# A helical minibinder against a phage coil containing protein

The site on this coil containing protein, from an unclassified Caudoviricetes phage, poses a mixed chemical problem. Aliphatic and aromatic side chains lie along a helix, bordered by amides and charged groups. A binder has to cover the nonpolar surface while compensating any polar group that it removes from water.

Target sequence: MSNSVPFGATHVNSVNGKYFKVEGGVVVFTYGISNPNRNNGTMIKDCPWINEINSHENIEESTSDKIQSLKDLQINSVCDEYMKGLYNGLELAQSVIDNREPEFLE

Starting minibinder, 67 residues in three helices: NKAVKMIVRGFAKAGDPLAVEDMIDILTNAQYEVKKKGSPSGARGKANLKLVDEVKRELKKLLKELQ

Structure prediction before any mutation:
Amino acid sequence: MSNSVPFGATHVNSVNGKYFKVEGGVVVFTYGISNPNRNNGTMIKDCPWINEINSHENIEESTSDKIQSLKDLQINSVCDEYMKGLYNGLELAQSVIDNREPEFLE
Amino acid sequence: NKAVKMIVRGFAKAGDPLAVEDMIDILTNAQYEVKKKGSPSGARGKANLKLVDEVKRELKKLLKELQ
């Protein structure tokens, strides 16, 4: 995971460490999972956590910062129990990285 | 655990195995990031990691039920 970039990968999810091949702005292959077509069709313009492997943004932004960006998107859209669960899962992940007490939505 | 329920209940209601799998991956990567920085040294860090393990365990159970 740390230094090994899969051959053919063009993008990485900095929150979960997964690599993708992106063609025409959409995911067409996911590396390192049992179903590599699982995420196909995902538009990268809608996913700020999926960045080009050589992007300087990946170098400058921490995993905690990227999780915060996802949380900011979710908090504006929290309208059901699933979205609260997603936000709270992200909060837990961020809290682990930042060594702080998680603040969950009720 | 109440915190575990607050996270897992939403995923159970949605019933989307891909979303469950994604959250397991996010939590796993967070554990890896902590390991790269060195082991957490306080009660808070250990409690957070224990909570991650508990949440992941429940999400994995849910994933099996949905598949």

All structures and outcomes here are computed predictions, untested by experiment. Each mutant is made from the best design so far, called the reference, and compared with it. Mutations carry forward only when a mutant becomes the reference. Residues belong to the binder unless assigned to the target.

## Helices 1 and 2 along the target helix

Phe11Asp replaces a helix 1 ring that rests against target Tyr82, Gly85 and Leu86. The mutant is predicted to bind worse. Aspartate only grazes target Tyr82, and Glu21 loses its salt bridge to target Arg38. A short, charged side chain probably covers this nonpolar patch poorly.

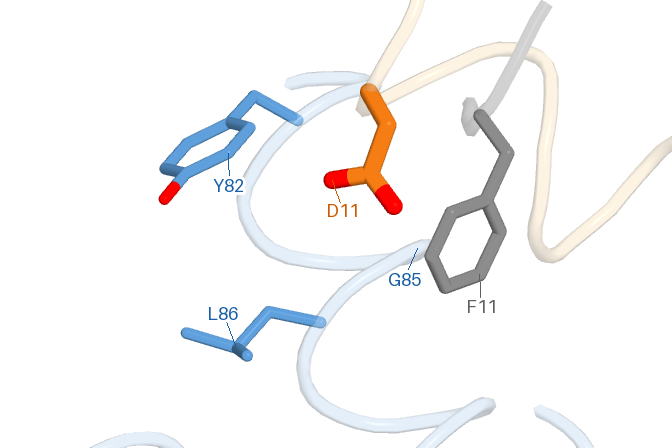
Phe11Asp beside target Tyr82, Gly85 and Leu86, with the old side chain gray, the new one orange and target residues blue. Throughout, dashed lines are the polar contacts of just the one model drawn; the discussion ignores those that don't recur across predictions.

Glu33Asp shortens a helix 2 acid that hydrogen bonds to target Thr63 and contacts target Ile97. Predicted binding is essentially unchanged. Aspartate keeps both interactions, suggesting that either length serves. Elsewhere, Asp16 replaces Glu21 as the partner of target Arg38.

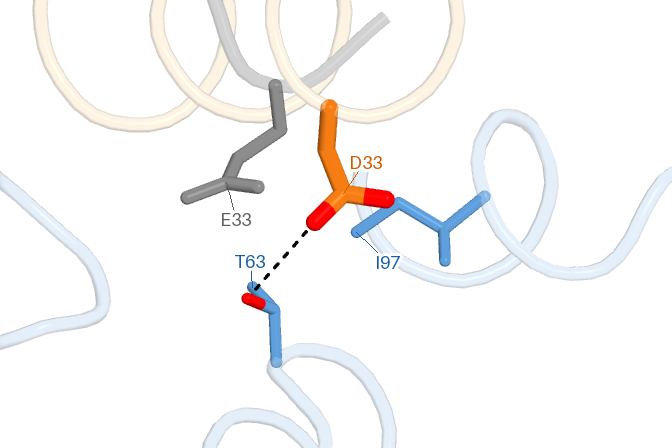
Glu33Asp with target Thr63 and Ile97.

Arg9Lys exchanges a helix 1 base that just brushes target Glu81. The two designs are level by the score. Lysine forms a salt bridge with that glutamate, but competition from water may leave the pair worth little.

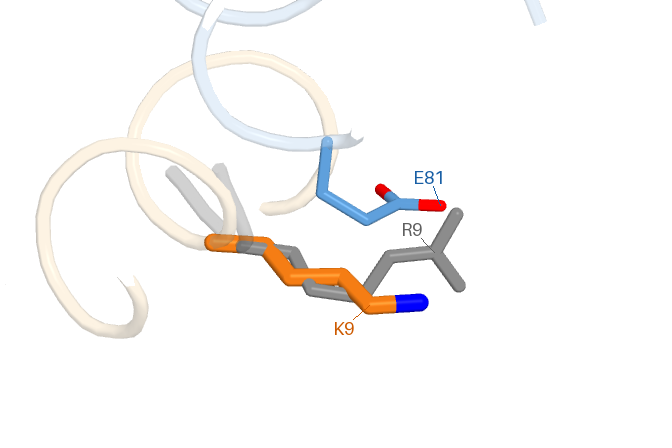
Arg9Lys near target Glu81.

Ile26Val and Lys37Tyr come together in helix 2, where the isoleucine contacts target Val15 and Leu90 and the lysine skims target Ile97. This mutant is predicted to bind about as well as the reference. Valine only just reaches target Leu90 and Ala93, and tyrosine finds no lasting partner. A smaller nonpolar residue at position 26 appears tolerable, at least in this pairing.

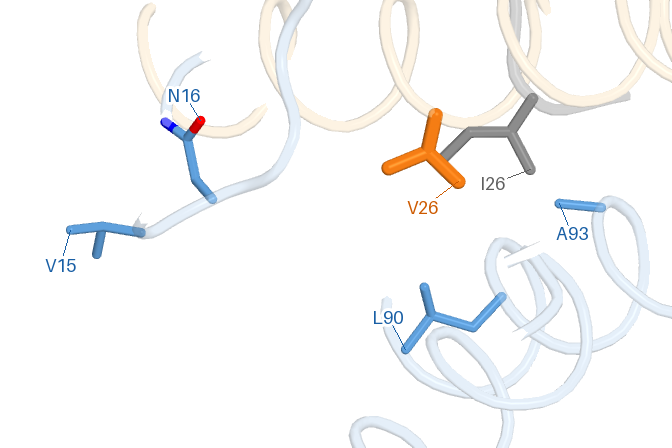
Ile26Val among target Val15, Asn16, Leu90 and Ala93.

Ala14Gly removes a helix 1 methyl group that lies against target Tyr82. The mutant is superior by the score and becomes the reference. Glycine hardly meets the tyrosine, so the contacts do not explain the gain. Its backbone freedom may suit the turn into the following loop.

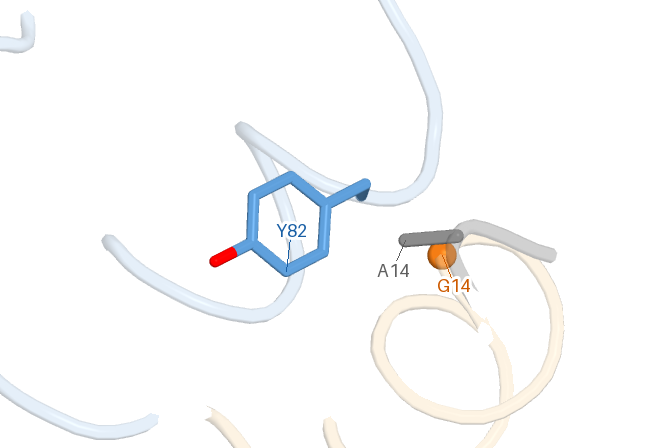
Ala14Gly next to target Tyr82.

## Helix 3 and the target loops

Arg44Met changes a helix 3 residue that lies along target Asn99, Arg100 and Glu101, forming a salt bridge with the last. The score shows no real difference. Methionine touches the same residues without the charge, which suggests that the bridge is dispensable.

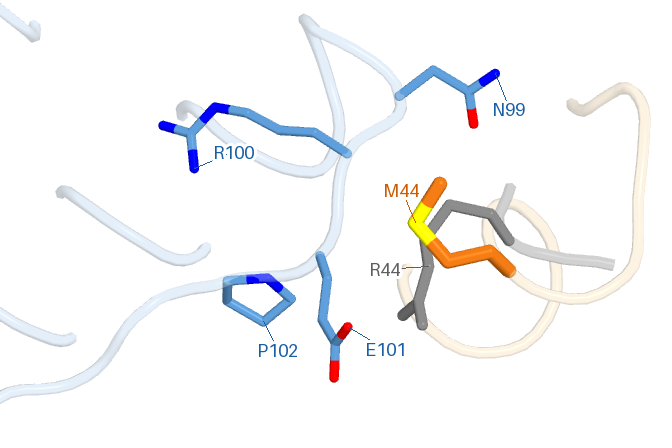
Arg44Met along target Asn99, Arg100, Glu101 and Pro102.

Leu18Ala is paired with Val52Asp. Leu18, in helix 2, contacts target Arg38 and hydrogen bonds to it through the backbone, while Val52, in helix 3, sits against target Leu92 and Val96. Predicted binding is far worse. The binder cannot be placed reliably, so its new contacts are unknown. Burying a carboxylate against aliphatic side chains is a plausible cause, although the shortened leucine may contribute.

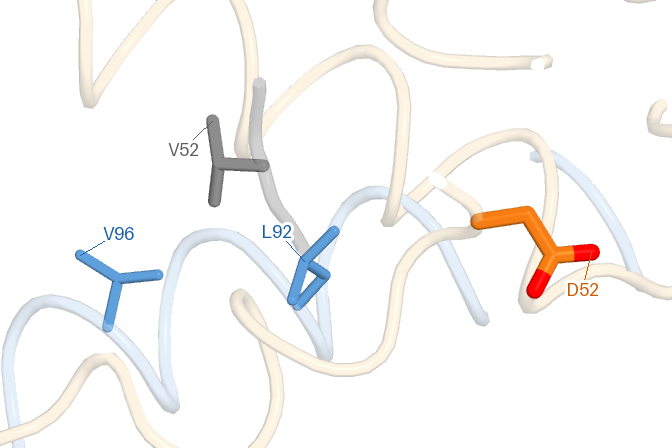
Val52Asp laid onto the reference pose, with target Leu92 and Val96.

## The central face and its margins

Phe11Ile puts a branched aliphatic group in place of the ring that meets target Tyr82, Gly85 and Leu86. By the score, the mutant is comparable to the reference. Isoleucine retains target Gly85 and Leu86. Taken with Phe11Asp, this suggests that nonpolar bulk matters here more than aromaticity.

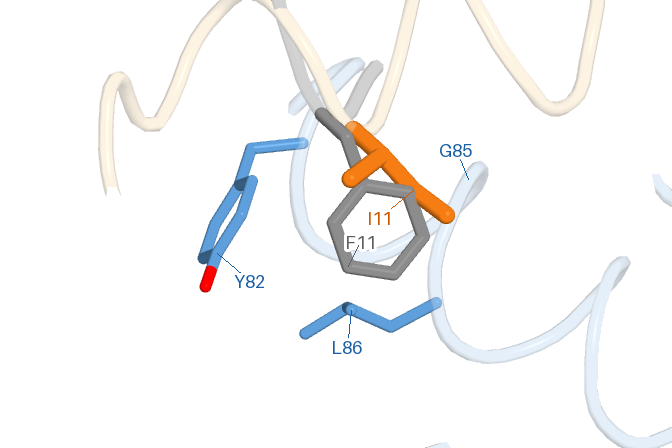
Phe11Ile with target Tyr82, Gly85 and Leu86.

Met23Phe alters a helix 2 residue lying over target Gly89 and Leu90. The result is inferior by the score. The ring keeps those contacts and adds target Leu86, but Ile7 separates from target Phe104 and Phe11 from target Gly85. A rigid ring may displace helix 1 where flexible methionine fits.

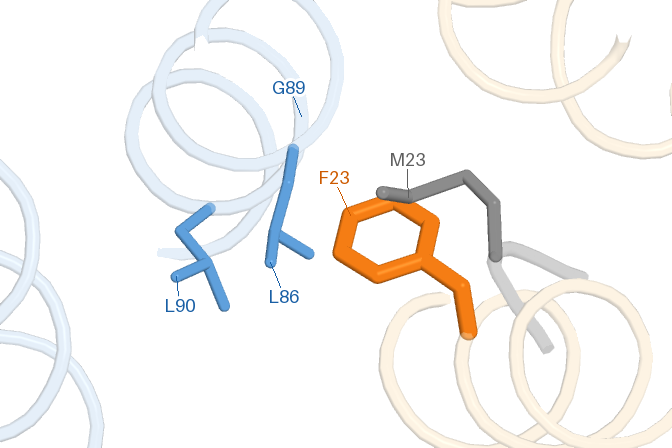
Met23Phe over target Leu86, Gly89 and Leu90.

Glu21Asp shortens the helix 2 acid paired with target Arg38. Predicted binding holds steady. Aspartate bridges to target Lys18 as well as Arg38, and Leu18 moves onto target Phe20, Asn39 and Thr42. Ile26 loses target Asn16 and Leu90, so gains and losses may cancel.

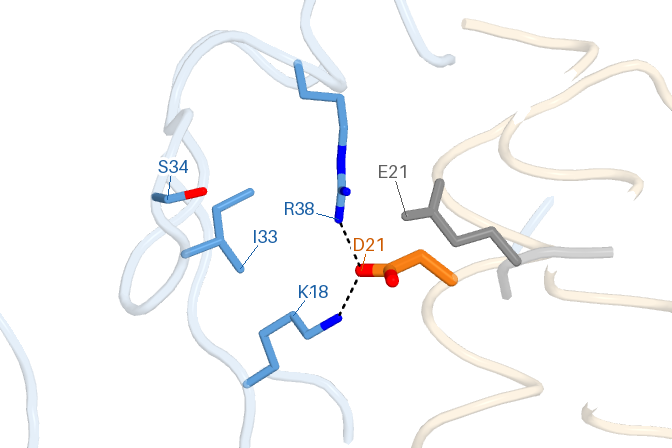
Glu21Asp with target Lys18, Ile33, Ser34 and Arg38.

Met23Tyr and Leu27Gln change successive turns of helix 2, where methionine covers target Gly89 and Leu90 and leucine covers target Leu92 and Ala93. The mutant is far inferior by the score, and no dependable bound arrangement emerges. Tyrosine may crowd the site as phenylalanine appears to, and both mutations bring polar groups to a nonpolar surface. Their effects cannot be separated.

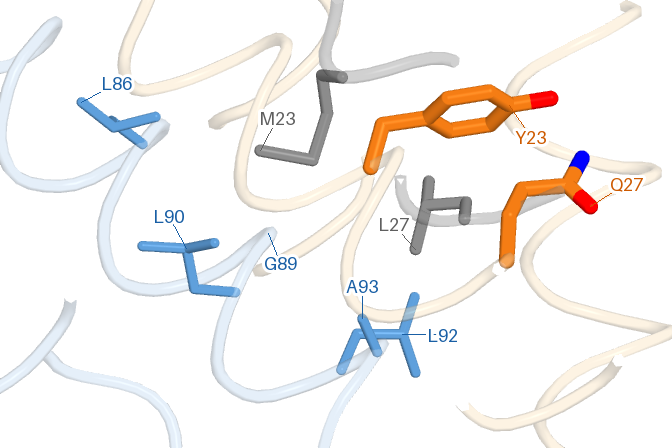
Met23Tyr and Leu27Gln laid onto the reference pose, with target Leu86, Gly89, Leu90, Leu92 and Ala93.

Thr28Lys replaces a helix 2 residue in glancing contact with target Met1. The mutant is predicted to bind much as before. Lysine makes no persistent contact, consistent with a peripheral position, although nearby contacts rearrange.

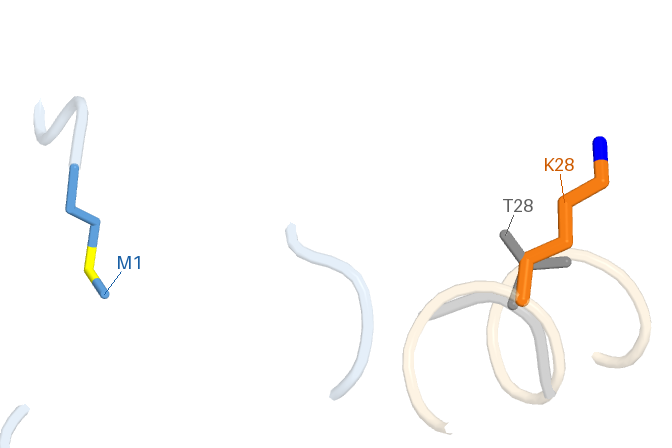
Thr28Lys near target Met1.

Ile7Ser changes a helix 1 side chain nestled among target Asn88, Gly89, Leu92 and Phe104. This mutant is predicted to bind far worse. Serine hydrogen bonds to target Asn88, but the binder shifts, and helix 2 gives up contacts with target Lys18 and Arg38. The isoleucine probably acts as a hydrophobic anchor that a hydrogen bond cannot replace.

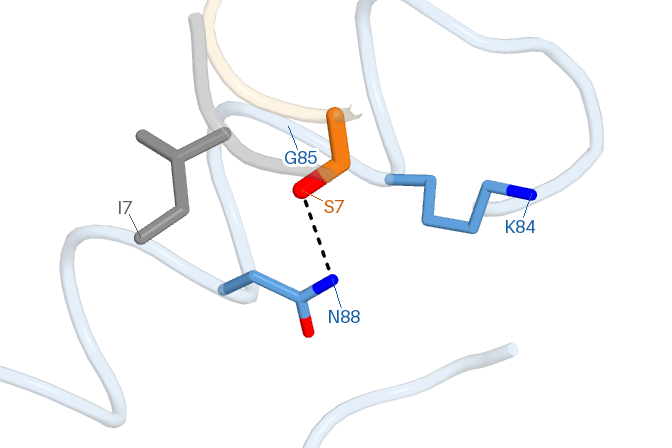
Ile7Ser with the reference binder laid onto the new pose, beside target Lys84, Gly85 and Asn88.

## The loop beside helix 2 and the flanking contacts

Ile26Ser places a hydroxyl where isoleucine touches target Val15, Asn16 and Leu90. It is inferior to the reference by the score. Serine makes only faint contact with target Ala93, and Asn29 loses its hydrogen bonds to the backbone of target Ser14 and Val15. Because valine is tolerated despite sparse contacts, the likely problem is lost nonpolar character.

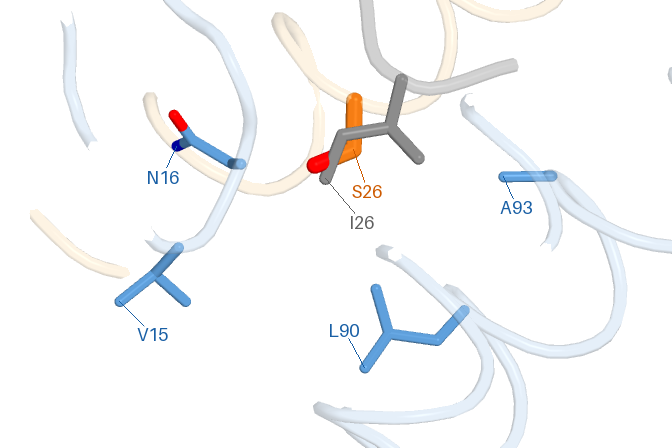
Ile26Ser among target Val15, Asn16, Leu90 and Ala93.

Asp16Asn accompanies Asn29Ile. Asp16, in the loop after helix 1, has no stable partner. Asn29, in helix 2, hydrogen bonds to the backbone of target Ser14 and Val15 and lies against target Val15, Asn16 and Gly17. The mutant is predicted to bind far better and becomes the reference.

Binder Asn16 now touches and hydrogen bonds to target Tyr82, while Ile29 rests on target Val15 and Asn16. Leu18 gains target Phe20, Asn39 and Thr42, although helix 1 loses target Gly89 and Glu106. The new hydrogen bond and the nonpolar cover for target Val15 could each help, but neither mutation is tested alone.

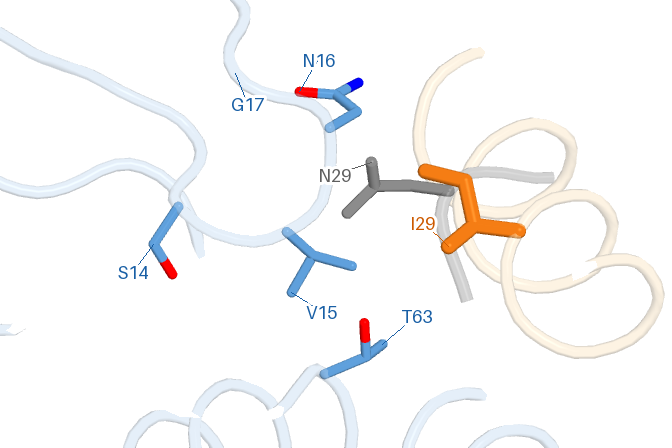
Asn29Ile beside target Ser14, Val15, Asn16, Gly17 and Thr63.

Asp22Glu is combined with Val52Ala. In helix 2, Asp22 hydrogen bonds to target Asn13, Asn16 and Trp49 and pairs with target Lys18, while Val52 meets target Leu92 and Val96. By the score, the combination is inferior. Glutamate keeps those polar partners, but alanine scarcely reaches the valine's, and Ala19 loses target Trp49 and Tyr82. Thinner helix 3 packing or crowding by the longer acid could be responsible.

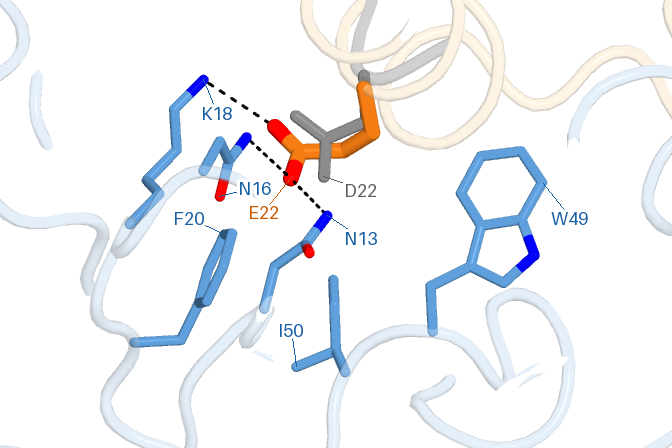
Asp22Glu among target Asn13, Asn16, Lys18, Phe20, Trp49 and Ile50.

Lys13Asp and Leu49Phe alter a helix 1 lysine lying against target Glu81 and a helix 3 leucine that grazes target Val96. Binding is predicted to be worse. Aspartate keeps little contact with the glutamate, phenylalanine settles on the valine, and binder Asn16 loses its hydrogen bond to target Tyr82. Repulsion between the acids may disturb the binder loop, though the added ring could also matter.

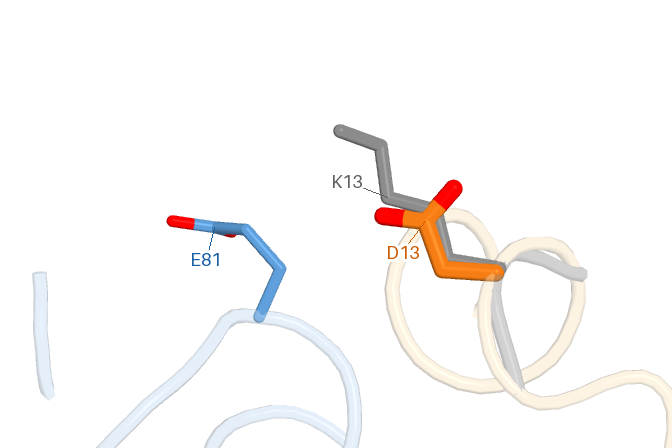
Lys13Asp near target Glu81.

## The interface as a whole

The best design carries Ala14Gly, Asp16Asn and Asn29Ile. It is far superior to the start by the score, and its interface is modelled with confidence.

Final sequence: NKAVKMIVRGFAKGGNPLAVEDMIDILTIAQYEVKKKGSPSGARGKANLKLVDEVKRELKKLLKELQ

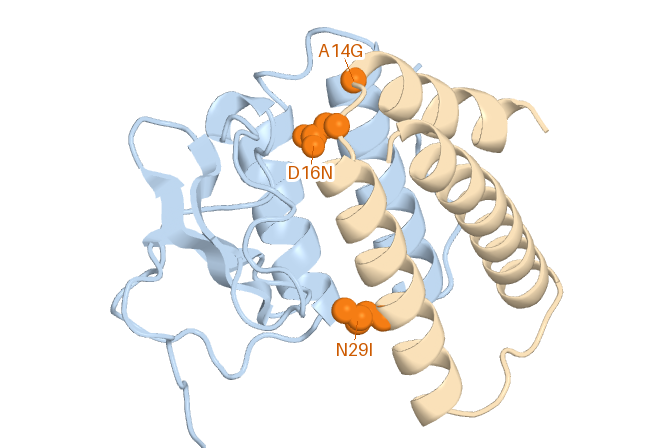
The final complex, with the target pale blue, the binder pale orange and side chains that differ from the start as orange spheres.

The predictions favor a closely fitted nonpolar face over the target helix from Gly85 to Ile97 and the adjacent target Phe104. Ile7 is the clearest anchor. Position 11 accepts phenylalanine or isoleucine, position 23 prefers methionine to a ring, and position 26 suits isoleucine or apparently valine. Leu27 and Val52 also seem worth keeping, on the evidence of paired mutations.

Around this face, the predictions favor glycine at 14 and the combination of asparagine at 16 with isoleucine at 29, while Asp22 holds a polar network around target Lys18 and Trp49. Positions 9, 21, 28, 33, 37 and 44 tolerate the substitutions tried, and extra salt bridges bring no evident gain. The changes to avoid are small polar or charged residues in the nonpolar face, aromatic bulk at 23 and, less certainly, an acid beside target Glu81.